# Antibody Fv variants against the RQC P-site tRNA stabilizing factor

The target is the RQC P-site tRNA stabilizing factor from the Terrabacteria group.

Target sequence: MRIDKFLKVTRLVKRRETAKELCEDGDVLLNGKAAKAMSEVNPGDLLTLVLGRHTIVAKILDVRPFANKESAASLYEIVSDTIAERSTPNA

Starting VH and VL, each numbered sequentially: VH: EVQLVQSGAEVKKPGASVKVSCKASGYTGTNLRIHWVRQAPGQGLEWIGGIGSKWDTAIYRRKFQGRVTMTADTSTSTVYMELSSLRSEDTAVYYCARQSGQSPGYWGQGTLVTVSS VL: DVQVTQSPSSLSASVGDRVTITCRSSQSTLNIYVFSYLSWYLHKPGKAPQLLIYEASNRASGVPDRFSGSGSGTDFTLTISSLQPEDFATYYCMQRVGVYFTFGQGTKVEIK

Modelled complex:
């Protein structure tokens, strides 16, 4: 399965176009290497995403062409979620 | 081709604030990710921070945390960087740069900010 | 914070010389749990910086093939195989780690 479709099916992103933009912006690694939108994903792969302030590492558990809202999160396991320091006004 | 046009040079006194604008023209996408980088006289390039339209908040280098604010107006494709409590060592050319791939790849012309008493 | 150190800080060279600049980072690009990329920039006074190399070894669009990048992990090299008059400039490596970006101190390449 293409990584851009997987990101949409898992609901890690809302739209497939957003998943393609993340890949183009270098915000997606597959097993530590920059991923293209067409990169193939398999169970056991490590997926790293930059989503806003979050850097998320997820292990792919299963790959399915479709998933509902309740089952989408079962396709991966969050290994880490690192949050960049929140920008705050000077106060 | 994306072009970044920055606001003009500024002269400020110590303790004041400066707000520099960066307008992206020729950009048709929905995701605008802008970085700010400066170079003081005789010094190297220094990353200040970045903001993107899909980011909830801007990200700042720790050195600037508390003195810098970055905002975006997606309707005009313009980002702003405001630096407060200015000191003489803040005298620099300030660049905005649009991220292309993993790296800042399209740069504005630079804005000279001079801080003098 | 990530430390990015270039060597040398300056060098003098003649047209036609082979020039090698090194960059060392405290954060390995081989760590699959840490999001990282390394890039090289050229900067001339009065001009905006120019991206030369991305992902350690890929030339940016329009960059001549005399520029090459190599390395992985913590150690990286920019090589100019035959220095040209337009190559006298200051060169910077830059590492992206997650959402943070860090420039090296720069290497000034001067005419001998």
């Amino acid at each position: 399965m293409r990584i851009d479709k997987f990101l949409k099916v898992t609901r890690l992103v809302k739209r497939r176009e957003t998943a393609k933009e993340l890949c183009e912006d270098g915000d997606v690694l597959l097993n530590g290497k920059a991923a293209k939108a067409m990169s193939e994903v398999n169970p056991g792969d490590l997926l790293t995403l930059v989503l806003g302030r979050h850097t998320i590492v997820a292990k792919i558990l299963d790959v399915r062409p479709f998933a509902n809202k309740e089952s989408a999160a079962s396709l991966y396991e969050i290994v880490s979620d690192t949050i960049a320091e929140r920008s705050t006004p000077n106060a | 081709e994306v072009q970044l046009v920055q606001s003009g040079a500024e002269v400020k006194k110590p303790g004041a604030s400066v707000k520099v604008s960066c307008k992206a023209s020729g950009y048709t996408g929905t995701n605008l990710r802008i970085h700010w980088v400066r170079q003081a006289p005789g010094q190297g390039l220094e990353w200040i921070g970045g903001i993107g339209s899909k980011w909830d908040t801007a990200i700042y280098r720790r050195k600037f945390q508390g003195r810098v604010t970055m905002t975006a107006d997606t309707s005009t494709s313009t980002v702003y960087m405001e630096l407060s409590s200015l000191r003489s060592e803040d005298t620099a050319v300030y660049y905005c740069a649009r991220q292309s791939g993993q790296s800042p790849g399209y740069w504005g012309q630079g804005t000279l900010v001079t801080v003098s008493s | 914070d990530v430390q990015v150190t270039q060597s040398p800080s300056s060098l003098s060279a003649s047209v036609g010389d082979r020039v090698t600049i090194t960059c060392r980072s405290s954060q390995s690009t081989l760590n699959i749990y840490v999001f990282s990329y390394l890039s090289w920039y050229l900067h001339k006074p009065g001009k905006a910086p120019q991206l030369l190399i991305y992902e350690a070894s890929n030339r940016a669009s329009g960059v001549p093939d005399r520029f090459s990048g190599s390395g992985s992990g913590t150690d990286f090299t920019l090589t100019i195989s035959s220095l040209q008059p337009e190559d006298f400039a200051t060169y910077y490596c830059m590492q992206r780690v997650g959402v943070y970006f860090t420039f090296g101190q720069g290497t000034k390449v001067e005419i001998k």

All structures and binding outcomes here are predictions from modeled complexes, not measurements.

1. How does VH R33Y/G101F compare with the starting design? It is a far poorer predicted binder, so the start remains the parent sequence. VH R33 forms a salt bridge with target D27, while VH G101 grazes target E24, D25 and G26. The variant cannot be placed reliably on the target. Tyrosine removes a complementary charge and phenylalanine may crowd the space beside it, so either could be responsible.

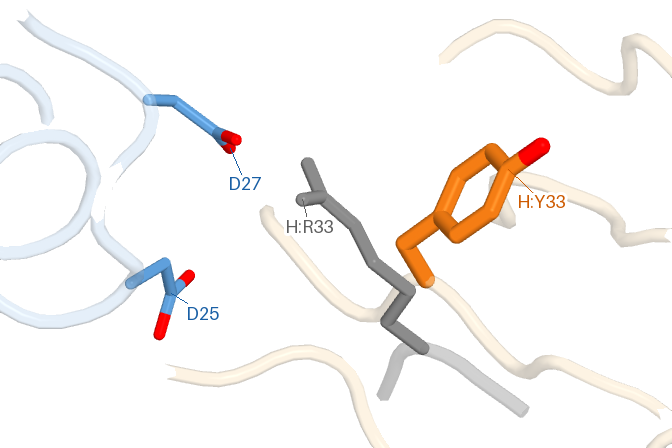
VH R33Y beside target D25 and D27, with the old side chain gray, the new one orange and target residues blue. Dashes in these pictures mark polar contacts in a single prediction; the discussion ignores those that don't recur across predictions.

2. What is the effect of VH G52S/W55F? The pair is expected to help and becomes part of the parent sequence. VH position 52 has no lasting target contact before or after. VH W55 has none either, but F55 rests against target L22, L51 and G52. VH T30 also gains a backbone hydrogen bond to target E21, and VH T57 meets target R53. The smaller ring plausibly fits this hydrophobic patch better, though serine could contribute by shaping CDR-H2.

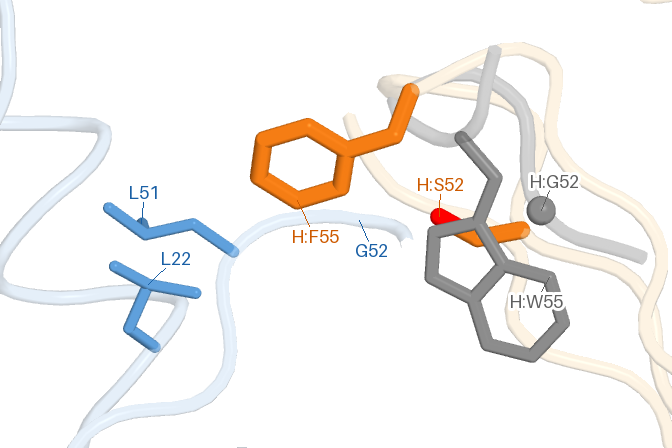
VH G52S/W55F with target L22, L51 and G52.

3. Where does VH F55S with VL F35W rank? It scores below the parent sequence and is dropped. Both phenylalanines cover target surface: VH F55 lies on L22, L51 and G52, and VL F35 on D27, L29, T48 and V50. The new contacts are uncertain. Serine probably sacrifices hydrophobic contact, and tryptophan may be too bulky for its site.

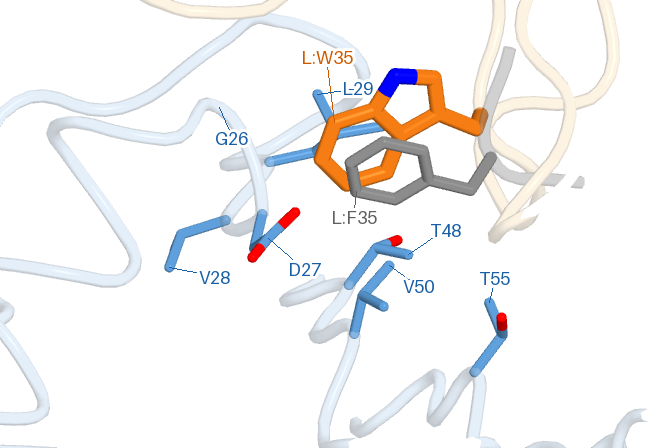
VL F35W with target G26, D27, V28, L29, T48, V50 and T55.

4. How does VL Y33I/E55Q fare? It scores about level with the parent sequence, which stays. VL Y33 lies against target L46 and V57, whereas isoleucine only brushes V57 and S80. VL Q55 makes fuller contact with target A34, and VH T57 reaches target G52, but VL Y37 and Y100 lose hydrogen bonds to the target backbone at G26 and E85. These gains and losses may cancel, or may each matter little.

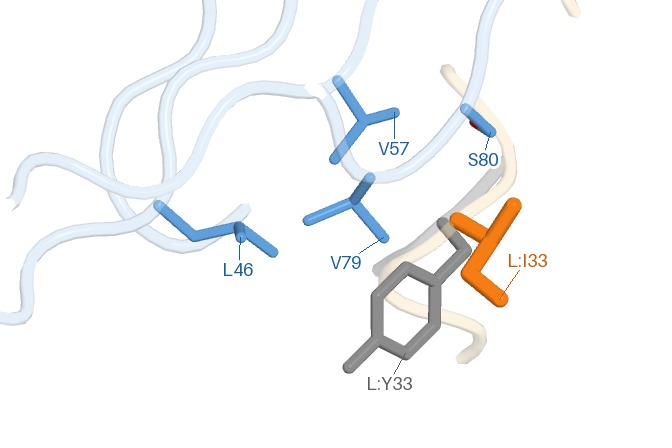
VL Y33I near target L46, V57, V79 and S80.

5. What follows from VH R98L with VL R96S? Together they are predicted to destabilize the complex severely, and neither is kept. VH R98 only skims target D25, while VL R96 forms a salt bridge with target D27. No dependable binding geometry emerges for the variant. Removing two positive charges beside an acidic patch is a likely cause, though their shares cannot be separated.

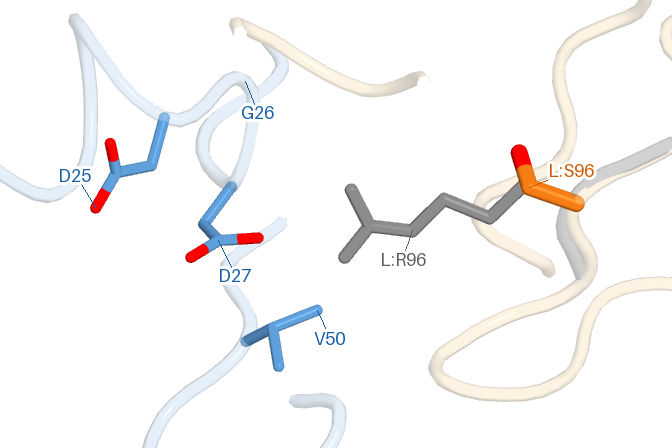
VL R96S, overlaid on the parent's pose, with target D25, G26, D27 and V50.

6. What does VL Y33I/R96S do? This variant is far inferior by the score and is discarded. It replaces the ring that meets target L46 and V57 and the arginine paired with target D27, leaving its placement unresolved. Since Y33I is tolerated in variant 4 and R96S also appears in variant 5, the lost salt bridge is the likelier explanation.

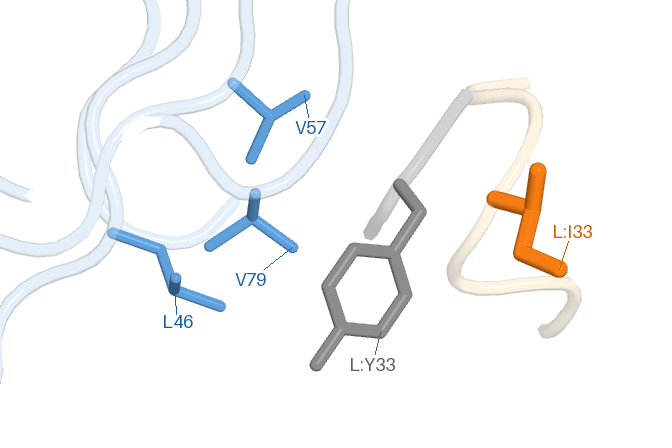
VL Y33I near target L46, V57 and V79.

7. Does VH S100H with VL I32F change predicted binding? It makes little difference, and the parent sequence stands. Neither residue at VH position 100 engages the target steadily. VL I32 lightly touches target G32, L46 and T48, while phenylalanine settles against N31 and G32 and makes a backbone hydrogen bond to T48. The added contact brings no evident advantage.

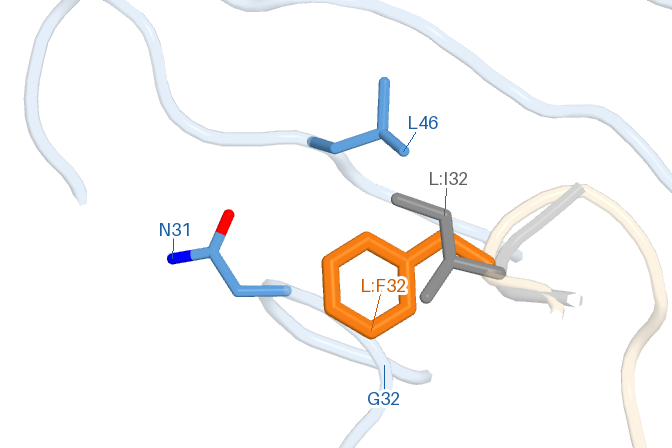
VL I32F with target N31, G32 and L46.

8. How does VL I32W/R96M score? It falls far below the parent sequence and is set aside. The model offers no trustworthy arrangement, so whether tryptophan fits near target G32 and L46 is unknown. Methionine retains much of arginine's length but cannot form its salt bridge to target D27, which again suggests a need for charge.

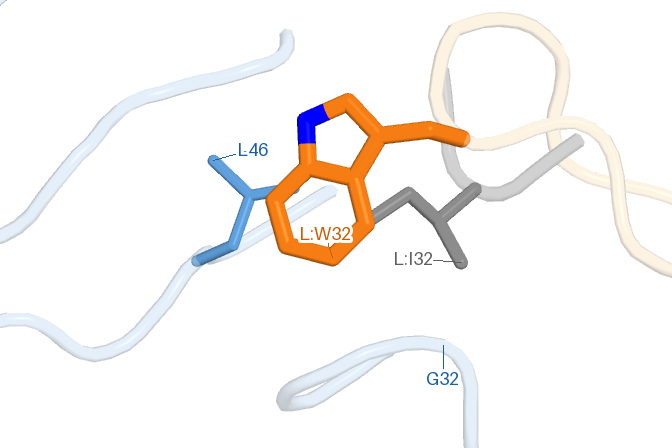
VL I32W, overlaid on the parent's pose, with target G32 and L46.

9. What happens with VH R33H and VL R96K? They are expected to hurt greatly, so both arginines stay. Each arginine forms a salt bridge with target D27, and the variant has no well-defined docking position. Histidine is shorter and mostly neutral, while lysine keeps the charge but lacks the flat guanidinium group that pairs so well with a carboxylate. Geometry may matter alongside charge, although lysine is not tested alone.

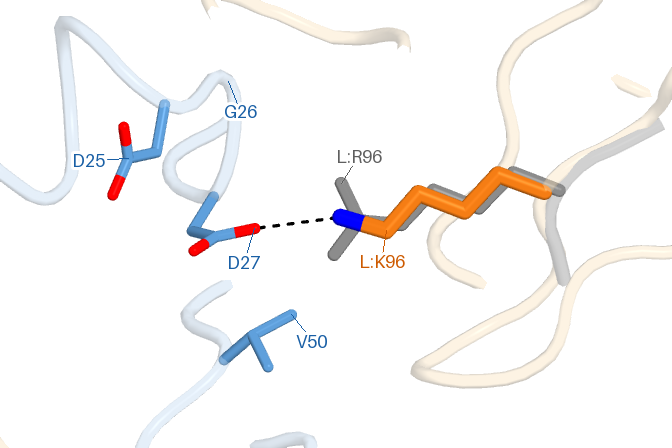
VL R96K with target D25, G26, D27 and V50.

10. Where does VH T57I with VL E55F stand? It is a comparable predicted binder and is not carried forward. VH I57 keeps threonine's contact with target R53 and adds target G52. VL E55 just reaches target A34, whereas phenylalanine spreads over L29, K33 and A34. However, VL Y37 and Y100 lose their hydrogen bonds to the target backbone, possibly offsetting the extra packing.

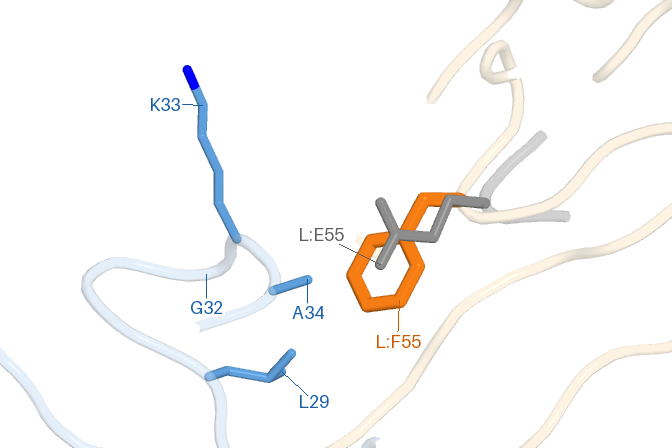
VL E55F with target L29, G32, K33 and A34.

11. What comes of VH T30S with VL G98E? The score is essentially unchanged, and the parent sequence is retained. Serine preserves a hydroxyl and a hydrogen bond to target E21, though threonine's backbone bond to that residue disappears. VL E98 contacts target T55 and T82, where glycine scarcely meets T55. VH K54 also gains a salt bridge to target E21, without a net benefit.

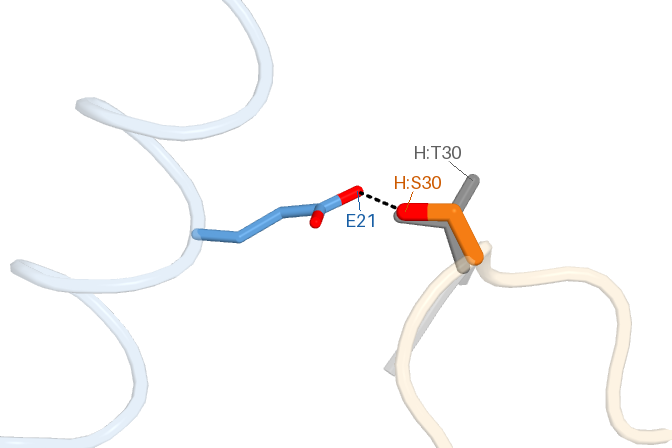
VH T30S beside target E21.

12. How does VH A58S with VL Y37F compare? It is a better predicted binder and becomes the parent sequence. VH A58 has only marginal contact with target S87, but serine makes backbone hydrogen bonds to target R53 and S87. VH T57 also gains contact with target G52. VL F37 stays against target L29, giving up tyrosine's contact with A34 and hydrogen bond to the G26 backbone. That hydroxyl appears dispensable, but either substitution could supply the gain.

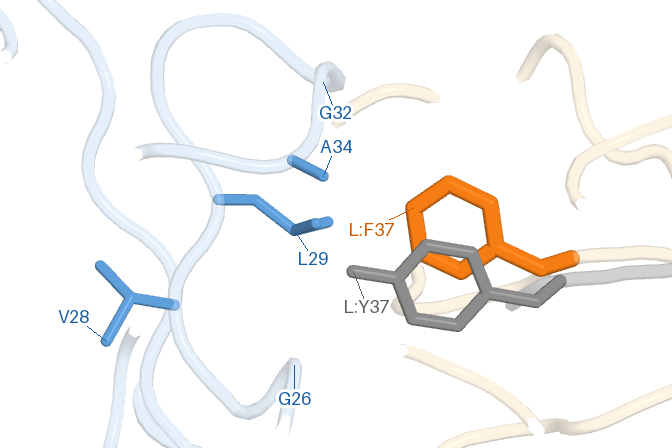
VL Y37F with target G26, V28, L29, G32 and A34.

13. What is the result of VH T30H with VL E55V? The variant scores far below the parent sequence and is not kept. Histidine maintains a hydrogen bond to target E21 and also leans against it. At VL position 55, valine loses only a faint contact with target A34. These small changes do not explain so large a drop.

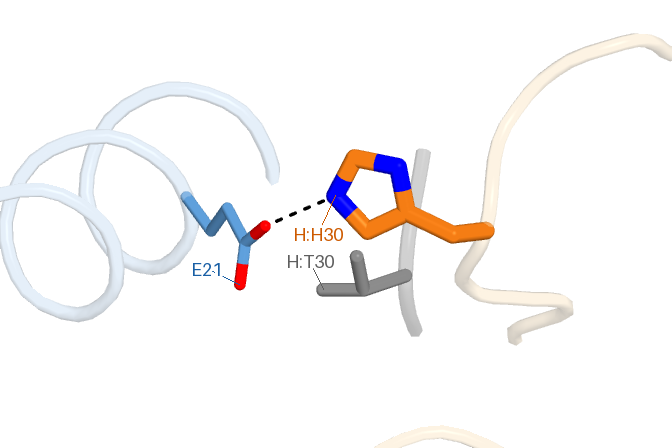
VH T30H beside target E21.

14. How does VH K54L with VL V99L affect the complex? The pair is predicted to stabilize it substantially and joins the parent sequence. VH L54 contacts target T18, as lysine does. VL V99 sits loosely near target V50, G52, T55 and A84, whereas leucine presses against V50. VH R33 gains contact with target D25, while VH S58, VL Y33 and VL Y100 lose contacts with target S87, V79 and A84, respectively. Better nonpolar burial by either leucine is plausible, though the contacts alone hardly account for the size of the gain.

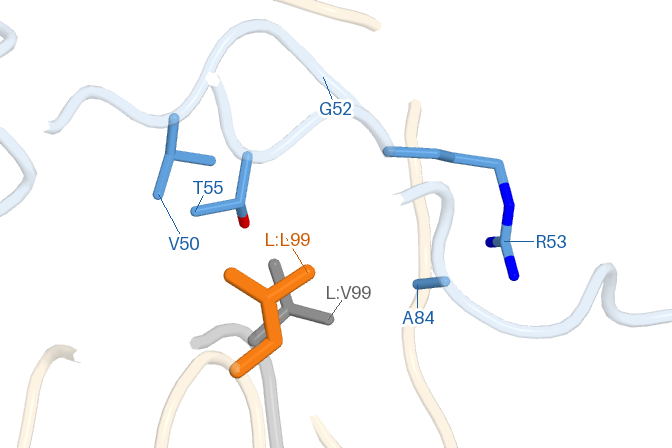
VL V99L with target V50, G52, R53, T55 and A84.

15. How does VH Q102N with VL F35P rank? It is roughly equivalent by the score, so the parent sequence stays. The shorter asparagine loses glutamine's hydrogen bond to the target G26 backbone. Proline keeps phenylalanine's contacts with target L29 and V50 but not D27, V28 or T48. Elsewhere, VL I32 gains a backbone hydrogen bond to target T48, VL L99 reaches target R53, and VH L54 leaves target T18. Covering L29 and V50 may be enough, or the new contacts may compensate.

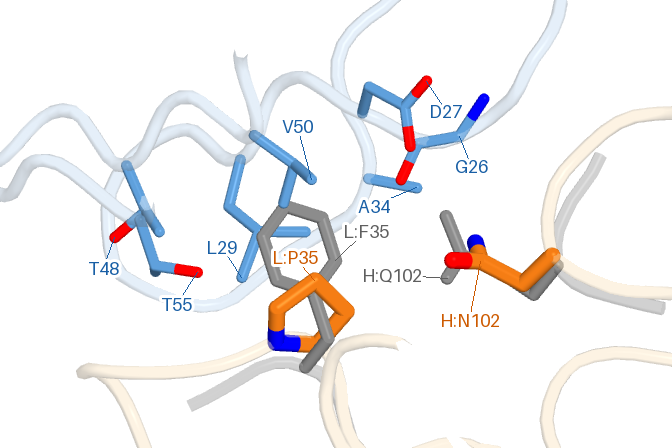
VL F35P and VH Q102N with target G26, D27, L29, A34, T48, V50 and T55.

The best design overall is variant 14, which carries VH G52S/K54L/W55F/A58S and VL Y37F/V99L. It scores far above the start, and its interface is modeled with confidence.

Final sequence: VH: EVQLVQSGAEVKKPGASVKVSCKASGYTGTNLRIHWVRQAPGQGLEWIGGISSLFDTSIYRRKFQGRVTMTADTSTSTVYMELSSLRSEDTAVYYCARQSGQSPGYWGQGTLVTVSS VL: DVQVTQSPSSLSASVGDRVTITCRSSQSTLNIYVFSFLSWYLHKPGKAPQLLIYEASNRASGVPDRFSGSGSGTDFTLTISSLQPEDFATYYCMQRVGLYFTFGQGTKVEIK

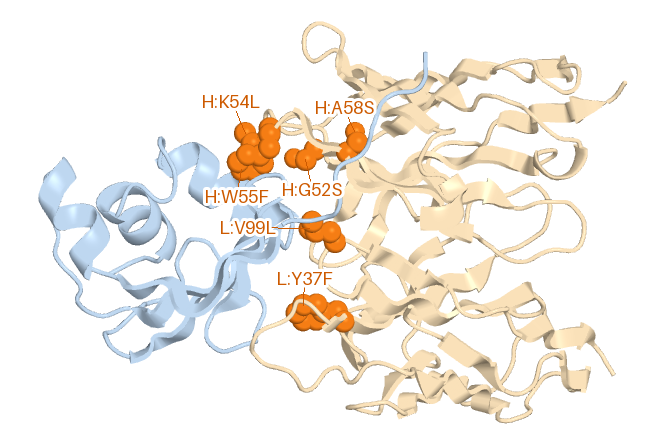
The whole final complex, with the target pale blue, the binder pale orange and side chains that differ from the start as orange spheres.

Against this target, the predictions favor arginines at VH 33 and VL 96, both paired with target D27. Around them, VH R98 forms a salt bridge with target D25, and VH T30, N31 and Q99 hydrogen-bond to target E21 or D25. They also favor nonpolar side chains flanking this acidic center: VH F55 on target L22 and L51, VH L54 on target T18, and VL F35, F37 and L99 across target L29 and V50. Small serines suit VH 52 and 58, although all these preferences come from paired substitutions.

The predictions argue most consistently against replacing the arginines at target D27. They also disfavor VH F55S with VL F35W, and VH T30H with VL E55V. Extra contact from VL 32, 55 or 98 offers no clear predicted gain.